# Designing an antibody against a diguanylate cyclase

The target is a diguanylate cyclase from a Candidatus Woesearchaeota archaeon.

Target sequence: MVNIEELVELVSKEIYLGSPNKDLIKSYLDLIREQSTLDPLVGVRNRAYGEKALLQAKQLSDQTGIPFSFFMFDVVDLKYYNNRYSRKIGDLAIQSAADFLLRYSRHKDDLFKYGESADEFGQILRNADREAADGYKKRIHQAMDLQKLKFGHKFRTYESPIRLHMGHSTYFPNSDLDNVILEANEMMNETKTQRN

Starting antibody Fv, numbered sequentially along each chain: VH: EVQLQQSGPELVRPGASMKISCKASGYTFTSGRMNWVKQSHGKNLEWIGLIRPKSGATSYNQKFKGKATLTVDKSSSTAYMELLSLTSEDSAVYYCARGGIKYDVEYGFDYWGQGTTLTVSS VL: QAVVTQESALTTSPGETVTLTCRSSTGAIAKRYYANWVQEKPDHLFTGLIGGTTNRVPGVPARFSGSLIGDKAALTITGAQTEDEAIYFCALTQPGQGVFGGGTKLTVL

In silico complex, binder last:
């Protein structure tokens, strides 16, 4: 797997050849662009990409008259994994959550890191009204109960269900995207304040 | 139990401003939203706007932009609505109403204050 | 902005089932809004009944239910009681927006 620094070096090498291969340079630049939009821990799209994707979804919705929905997620009890086991196991929990959400995403470009914490995700549901979003919420709730994180720690094997706090809201054409994001975030955070 | 206690009735002159308070108790004030509603003569309800106590973010009915200003004081769990440039058409009963959320479930306008009667008279 | 239309008045009897409806000028409610139901009793006593179209507020009697019927939202009272005599408002909401209907006066004789 080639990181951005290696790709920059490859571009530099090719540029200084007496007869540079332009198709190869373009391929390296495309890979650099692709990797610059990815989160280094989980490989989903990063926050900057996600913010741009939300603005583009708004513009498309305003042009087509078709709503979209926005979901936010975070990992339940991430501190439990970090404190009970290790930060490495906490990172595995975040990666497992991302892998789970990717399986339920129609497009990888619609899932991204979002929010203030490393374990917060955003997801765009394209062409989804409130009814479709409610249906998706039920499917994710059901799928969460079937999903297991399996890991080893101190010569023992552990198995834990992946649990996510979830919030969602629907953007209707020519409305306020900030209110949609705020409502999704508020709903997700309600379970963080209700410990019991 | 959730309670919303509003400030008492007000009699004010045209052109003045006034501020209605709504003190919340029995729940985490930063949870959900606080709505404000006007009830005019006869029964009509008009949604004025909402404030999100956690962030302080507001949304207004276009009709009330420039008329109403919504704020919160988190330390006292109190929401405020200020009404500006009062006229006789602002005479009404005003309510705060919580927009409750529990987990991923919304409850609409679940708890209401007792109302604040405003009379604007020359 | 949407115009929210409700029946102006309905009459029922104790023990009967009555359905109040809520319609938007902008089309089918299910695709655009959550519908919310609020009860007003004498002396400006307001109580939330239903939010998110179907979610009964905790503590509200089970005889109250919210649903969709065609393009409309509905509040159904199954086995109406004399204390259910009140004015019932529908509110349609989107993120950062809300509109109330004119209210339905329910008489229970």

All structures and binding outcomes here are predictions from modeled complexes, not measurements.

## Around the target's Glu190, Glu186 and Arg130

Q: What do heavy-chain Ser31 to Tyr and light-chain Tyr34 to Phe do?

A: The mutant is predicted to be harmful relative to the starting design, our reference. Ser31's hydrogen bond to target Glu190 gives way to packing against Glu190 and Thr193, while Phe34 still rests on target Arg130. The lost bond may matter, but neither replacement is isolated.

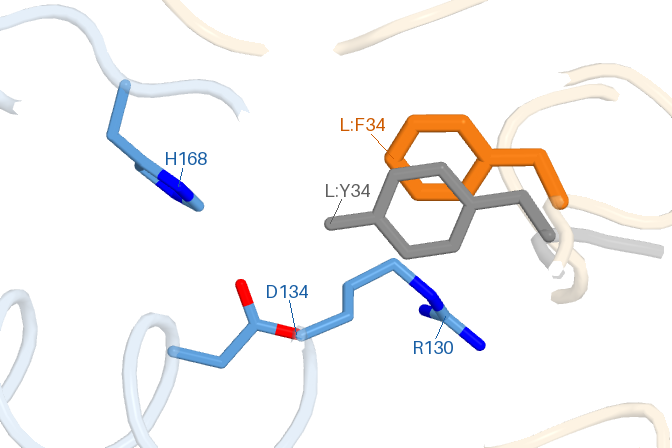
Light-chain Tyr34 to Phe near target Arg130, Asp134 and His168, with the old side chain gray, the new one orange and target residues blue. Only one of the repeated predictions is pictured each time, with dashes for its possible hydrogen bonds; only those that persist from model to model count as bonds in the text.

Q: What about heavy-chain Arg52 to Lys with light-chain Arg32 to Asn?

A: These are predicted to be very harmful, leaving no reliable bound structure. Arg32 only grazed the target, whereas Arg52, in CDR-H2, hydrogen-bonded to target Asn179 and formed salt bridges with Glu183 and Glu186. Lysine keeps the charge but lacks arginine's branched hydrogen-bonding tip.

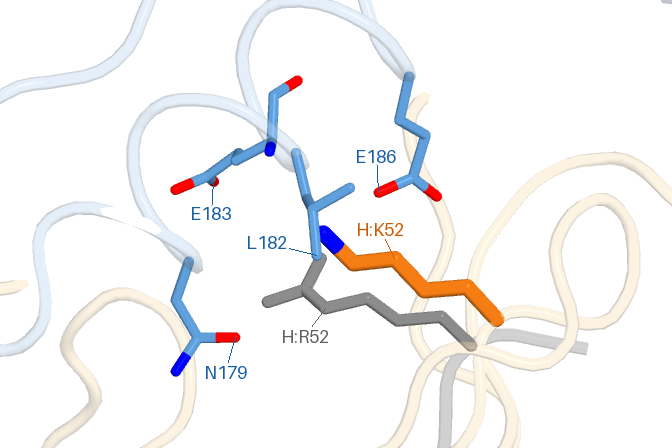
Heavy-chain Arg52 to Lys, with target Asn179, Leu182, Glu183 and Glu186.

## CDR-H3 and the light-chain loops

Q: How do heavy-chain Tyr103 to Thr and light-chain Tyr33 to Pro fare?

A: The pair is predicted to be very harmful. Both positions make only light contact, though heavy-chain Arg33 and Glu106 lose packing against target Glu183 and Met187, respectively. Proline may distort CDR-L1, but the contacts hardly explain so large a drop.

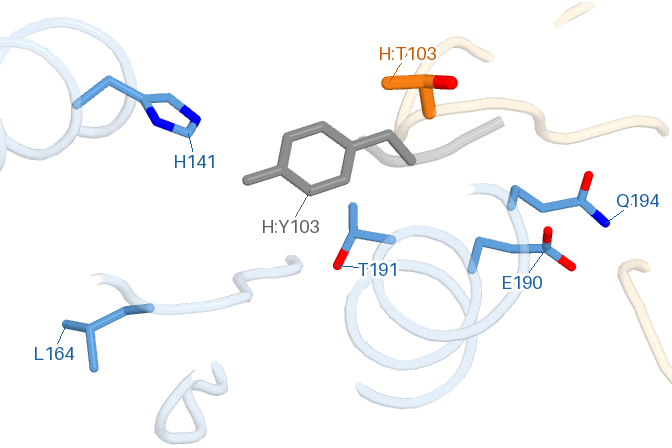
Heavy-chain Tyr103 to Thr, with target Glu190, Thr191 and Gln194.

Q: And heavy-chain Tyr103 to Arg with light-chain Ala30 to Val?

A: This combination is predicted to be harmful. Arg103 stays peripheral, Val30 newly brushes target Arg130 and Glu131, and the antibody shifts. Heavy-chain Ser31 and Ile101 lose their hold on target Glu190, which may account for the cost.

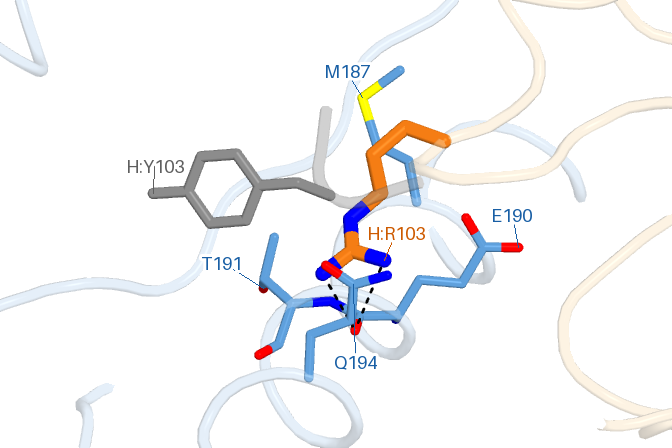
Heavy-chain Tyr103 to Arg near target Met187, Glu190 and Thr191, with the old binder laid onto the new pose.

Q: What follows from heavy-chain Asp104 to Glu and light-chain Tyr34 to Met?

A: The change is predicted to be harmless, with no gain. Asp104's salt bridge to target Lys137 is traded for hydrogen bonds to Lys137, His141 and the Met166 backbone, while Met34 still lies against target Arg130. Extra contacts need not mean a better design.

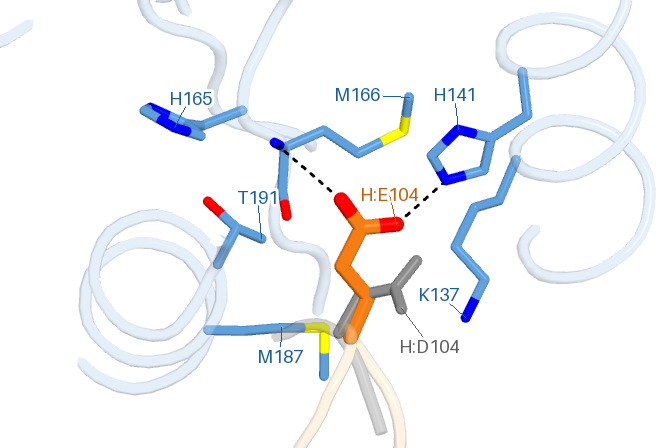
Heavy-chain Asp104 to Glu, with target Lys137, His141 and Met166.

Q: What if heavy-chain Tyr103 to Arg accompanies light-chain Pro95 to Ala?

A: This mutant is predicted to be helpful and becomes the reference. Arg103 only skims the target. Ala95, in CDR-L3, keeps proline's packing on target Val180 but not on Asn179 or Glu183. Light-chain Lys31 and Gln94 gain hydrogen bonds to the target backbone at Arg130 and Thr170, respectively, and light-chain Arg32 settles against target Phe172. Removing a rigid proline may let the light chain seat better, though Arg103 could contribute.

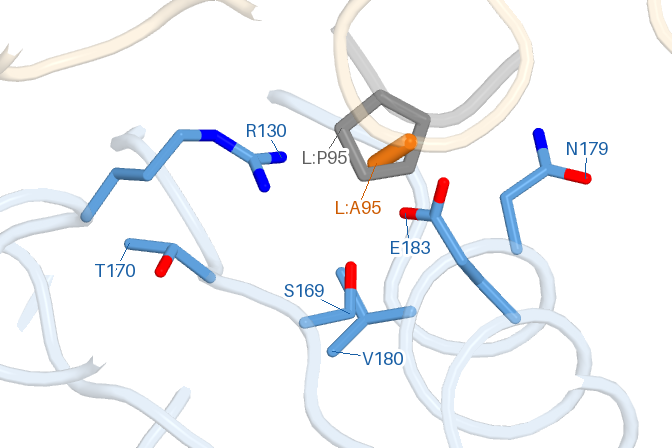
Light-chain Pro95 to Ala, with target Thr170, Asn179, Val180 and Glu183.

Q: What comes of adding heavy-chain Asp104 to Gly and light-chain Tyr34 to Phe?

A: Together they are predicted to be helpful, and both carry into the new reference. Gly104 gives up the salt bridge to target Lys137, and Phe34 loses hydrogen bonds to target Arg130 and Asp134 while still packing against Arg130. In return, heavy-chain Ile101 reaches target Glu186 and the Arg103 backbone bonds to target Glu190. A smaller, uncharged residue may help CDR-H3 settle onto this acidic helix.

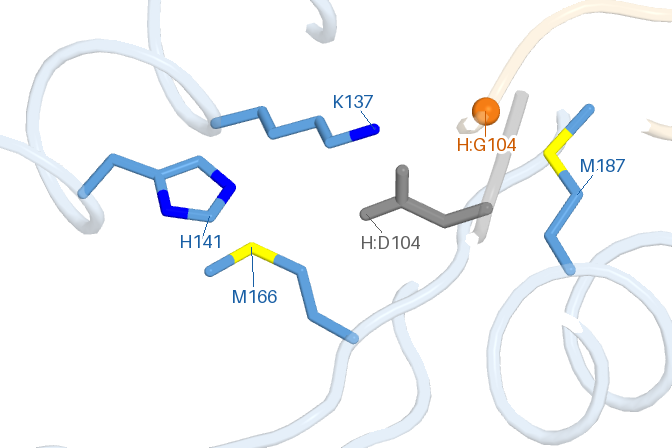
Heavy-chain Asp104 to Gly, with target Lys137, His141 and Met187.

## The target helix from Asn179 to Glu190

Q: How does heavy-chain Arg52 to Gln with light-chain Arg32 to Tyr turn out?

A: It is predicted to be very harmful, and no dependable complex emerges. Neutral glutamine cannot reproduce Arg52's salt bridge to target Glu186. Arg32 now packs against target Phe172 in the reference, so its loss may also count.

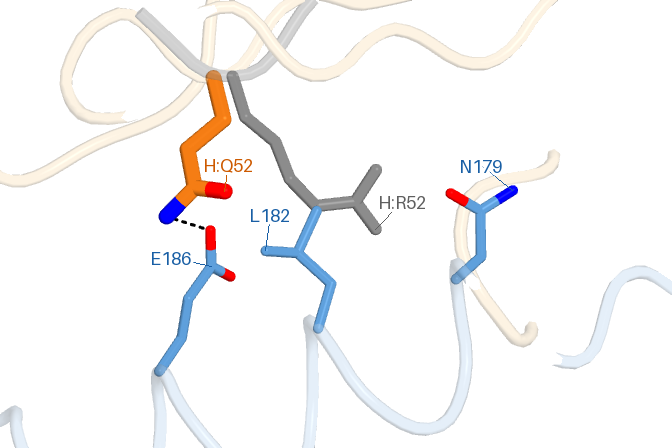
Heavy-chain Arg52 to Gln, with target Asn179, Leu182 and Glu186.

Q: What about heavy-chain Ile101 to Tyr with light-chain Ala30 to Thr?

A: These replacements are predicted to be harmful. Tyr101 covers the same target residues as isoleucine: Glu186, Met187 and Glu190. However, light-chain positions 30 and 31 lose backbone hydrogen bonds to target Arg130, and heavy-chain Ser59 lets go of target Asn179. New bonds elsewhere apparently do not compensate.

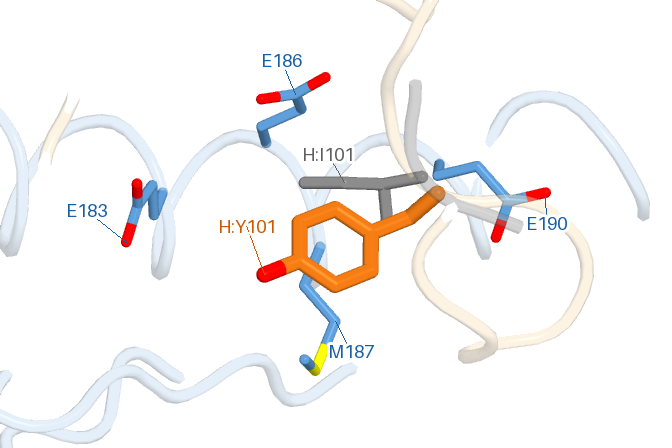
Heavy-chain Ile101 to Tyr, with target Glu186, Met187 and Glu190.

## The flanks near target Leu182, Thr193 and Arg130

Q: What do heavy-chain Ser31 to Lys and Ala57 to Val bring?

A: They are predicted to be harmless, without benefit. Ser31 has no stable contact in this reference, and lysine merely grazes target Thr193. Val57 packs more fully against target Leu182 than alanine did, seemingly to little effect.

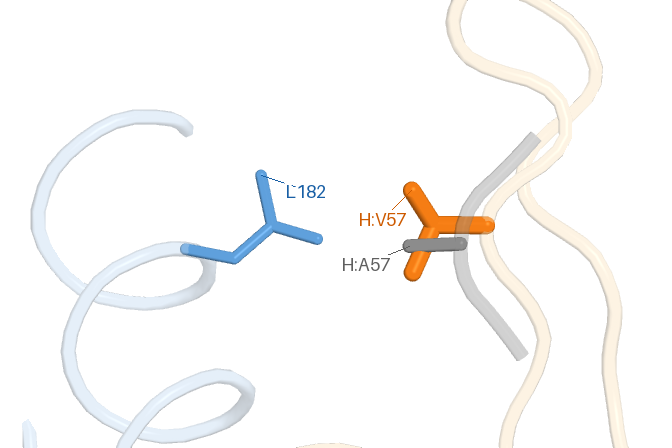
Heavy-chain Ala57 to Val beside target Leu182.

Q: And heavy-chain Ser31 to Lys with light-chain Phe34 to Tyr?

A: The prediction is again neutral. Lys31 brushes target Thr193, and either ring at position 34 rests on target Arg130, so the hydroxyl appears optional.

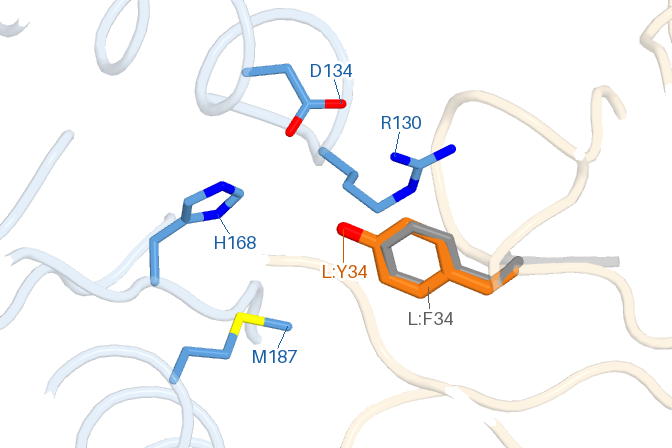
Light-chain Phe34 to Tyr, with target Arg130, Asp134 and His168.

Q: What of heavy-chain Ala57 to Val with light-chain Phe34 to Tyr?

A: This too is predicted to be harmless. Val57 meets target Leu182 and Tyr34 stays on target Arg130, while light-chain Gln94 slips off target Phe172. Tolerance of tyrosine hints that the earlier gain owed more to Gly104 than to Phe34.

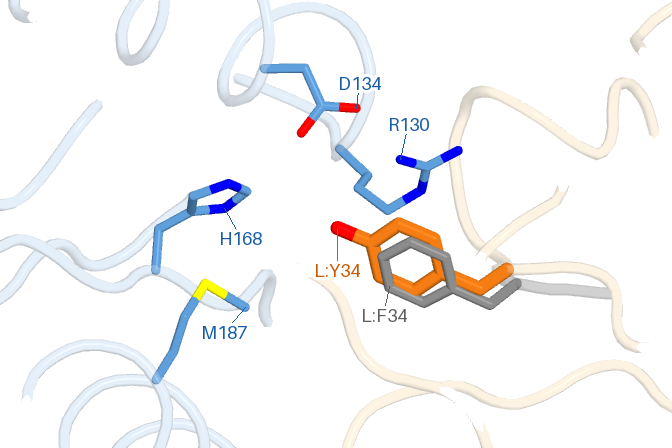
Light-chain Phe34 to Tyr beside target Arg130, Asp134 and Met187.

Q: How do heavy-chain Ser55 to Glu and light-chain Gln97 to Arg fare?

A: The predicted effect is neutral. Both positions previously lacked stable contacts; now Glu55 leans on target Leu182 and Arg97 skims target Asn179. The hydrogen bond to Asn179 passes from heavy-chain Ser59 to the light-chain Ala95 backbone, apparently an even exchange.

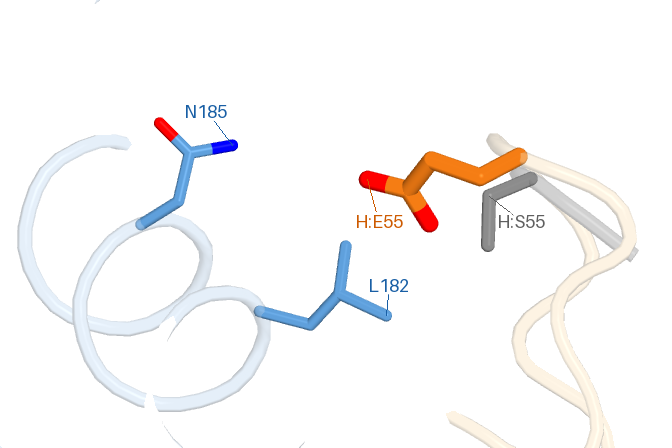
Heavy-chain Ser55 to Glu, with target Leu182 and Asn185.

## CDR-H3, CDR-H2 and CDR-L1

Q: What happens with heavy-chain Gly100 to Tyr and Gly104 to Ser?

A: The mutant is predicted to be harmless but no better. Position 100 still makes no lasting contact. Ser104 adds a hydrogen bond to target Lys137, while heavy-chain Ile101 loses its packing on target Glu186.

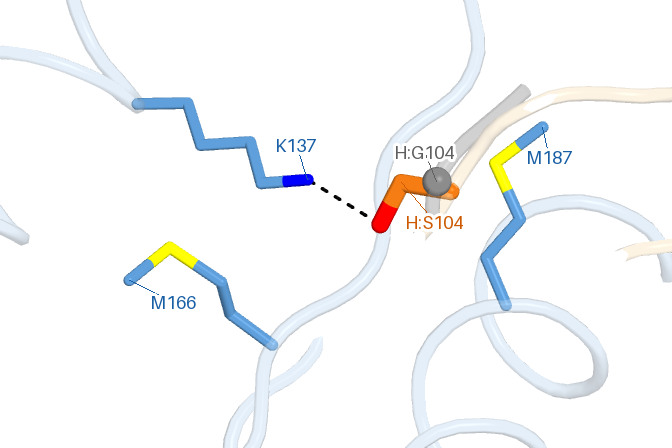
Heavy-chain Gly104 to Ser, with target Lys137, Met166 and Met187.

Q: What about heavy-chain Arg52 to Lys with light-chain Phe34 to Tyr?

A: This pairing is predicted to be harmful. Lys52 loses arginine's hydrogen bond to target Asn179, packing on Leu182 and salt bridge to Glu186. Tyr34 keeps its contact and was tolerated before, pointing to Lys52 as the cause. Positive charge alone seems insufficient.

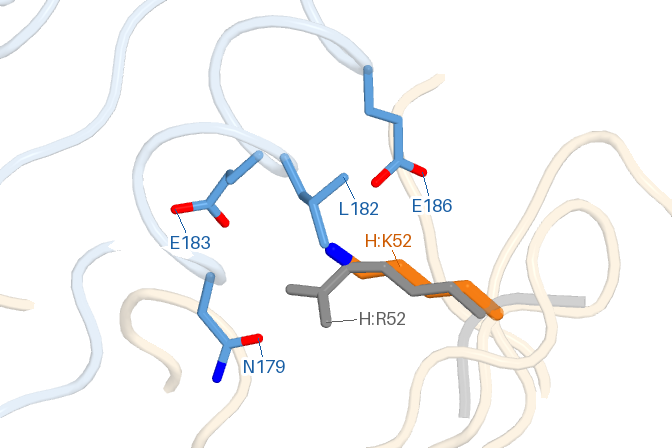
Heavy-chain Arg52 to Lys, with target Asn179, Leu182 and Glu186.

Q: And heavy-chain Lys54 to Ser with Thr58 to His?

A: These are predicted to be harmless, leaving the reference in place. Position 54 stays out of steady contact, and either residue at 58 just brushes target Asn179. Heavy-chain Arg52 loses its bond to Asn179 without evident cost, suggesting that its other contacts matter more.

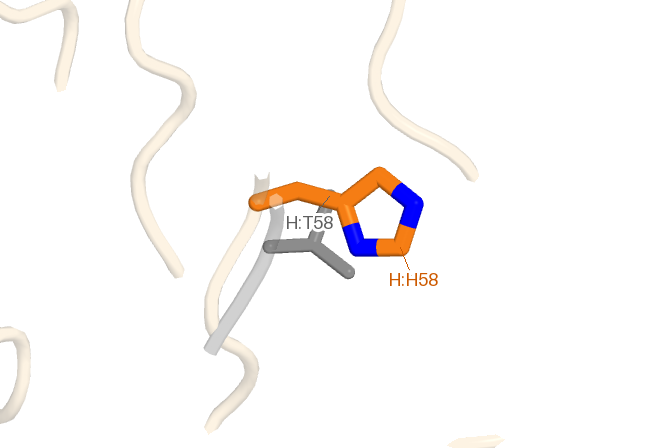
Heavy-chain Thr58 to His, with no target residue close enough to draw.

Q: What do heavy-chain Ile101 to Asp and light-chain Ile29 to Arg do?

A: They are predicted to be very harmful, yielding no trustworthy complex. Ile101 lay against target Glu186, Met187 and Glu190, where aspartate would probably be repelled. Ile29 only grazed target Arg130, but arginine could bring its own repulsion or disturb CDR-L1.

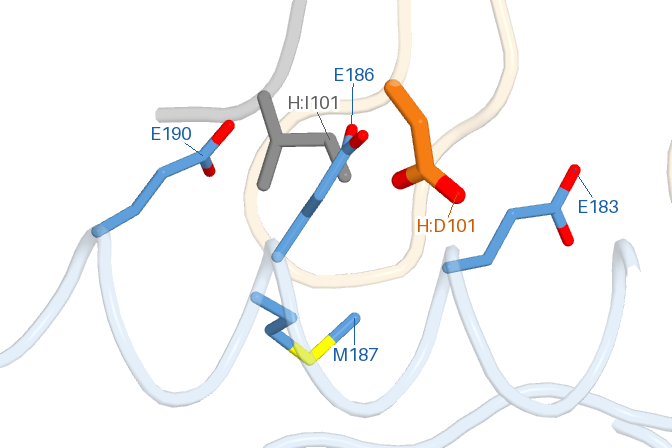
Heavy-chain Ile101 to Asp, with target Glu183, Glu186, Met187 and Glu190.

## The whole interface

The best design carries heavy-chain Tyr103 to Arg and Asp104 to Gly, plus light-chain Tyr34 to Phe and Pro95 to Ala. It is predicted to improve on the start, with a confidently modeled interface.

Final sequence: VH: EVQLQQSGPELVRPGASMKISCKASGYTFTSGRMNWVKQSHGKNLEWIGLIRPKSGATSYNQKFKGKATLTVDKSSSTAYMELLSLTSEDSAVYYCARGGIKRGVEYGFDYWGQGTTLTVSS VL: QAVVTQESALTTSPGETVTLTCRSSTGAIAKRYFANWVQEKPDHLFTGLIGGTTNRVPGVPARFSGSLIGDKAALTITGAQTEDEAIYFCALTQAGQGVFGGGTKLTVL

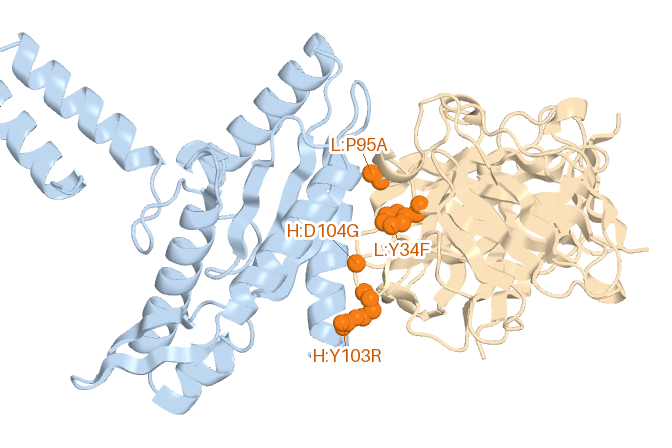
The final complex, with the target pale blue, the binder pale orange and side chains that differ from the start as orange spheres.

Along the target's acidic helix, the predictions favor heavy-chain Arg33 and Arg52 paired with Glu186, and hydrophobic Ile101 across Glu186, Met187 and Glu190. They also favor a small, uncharged residue, Gly or Ser, at heavy-chain 104, beside an Arg103 whose backbone bonds to target Glu190.

On the light chain, they favor CDR-L1 backbone bonds to target Arg130, with Phe34 or Tyr34 packed against it. Arg32 and Gln94 cover target Phe172, and small Ala95 sits on target Val180.

They argue against replacing heavy-chain Arg52, even with lysine. More tentatively, since these replacements came in pairs, they disfavor Asp or Tyr at heavy-chain 101, and Arg29, Val30, Thr30 or Pro33 in the light chain.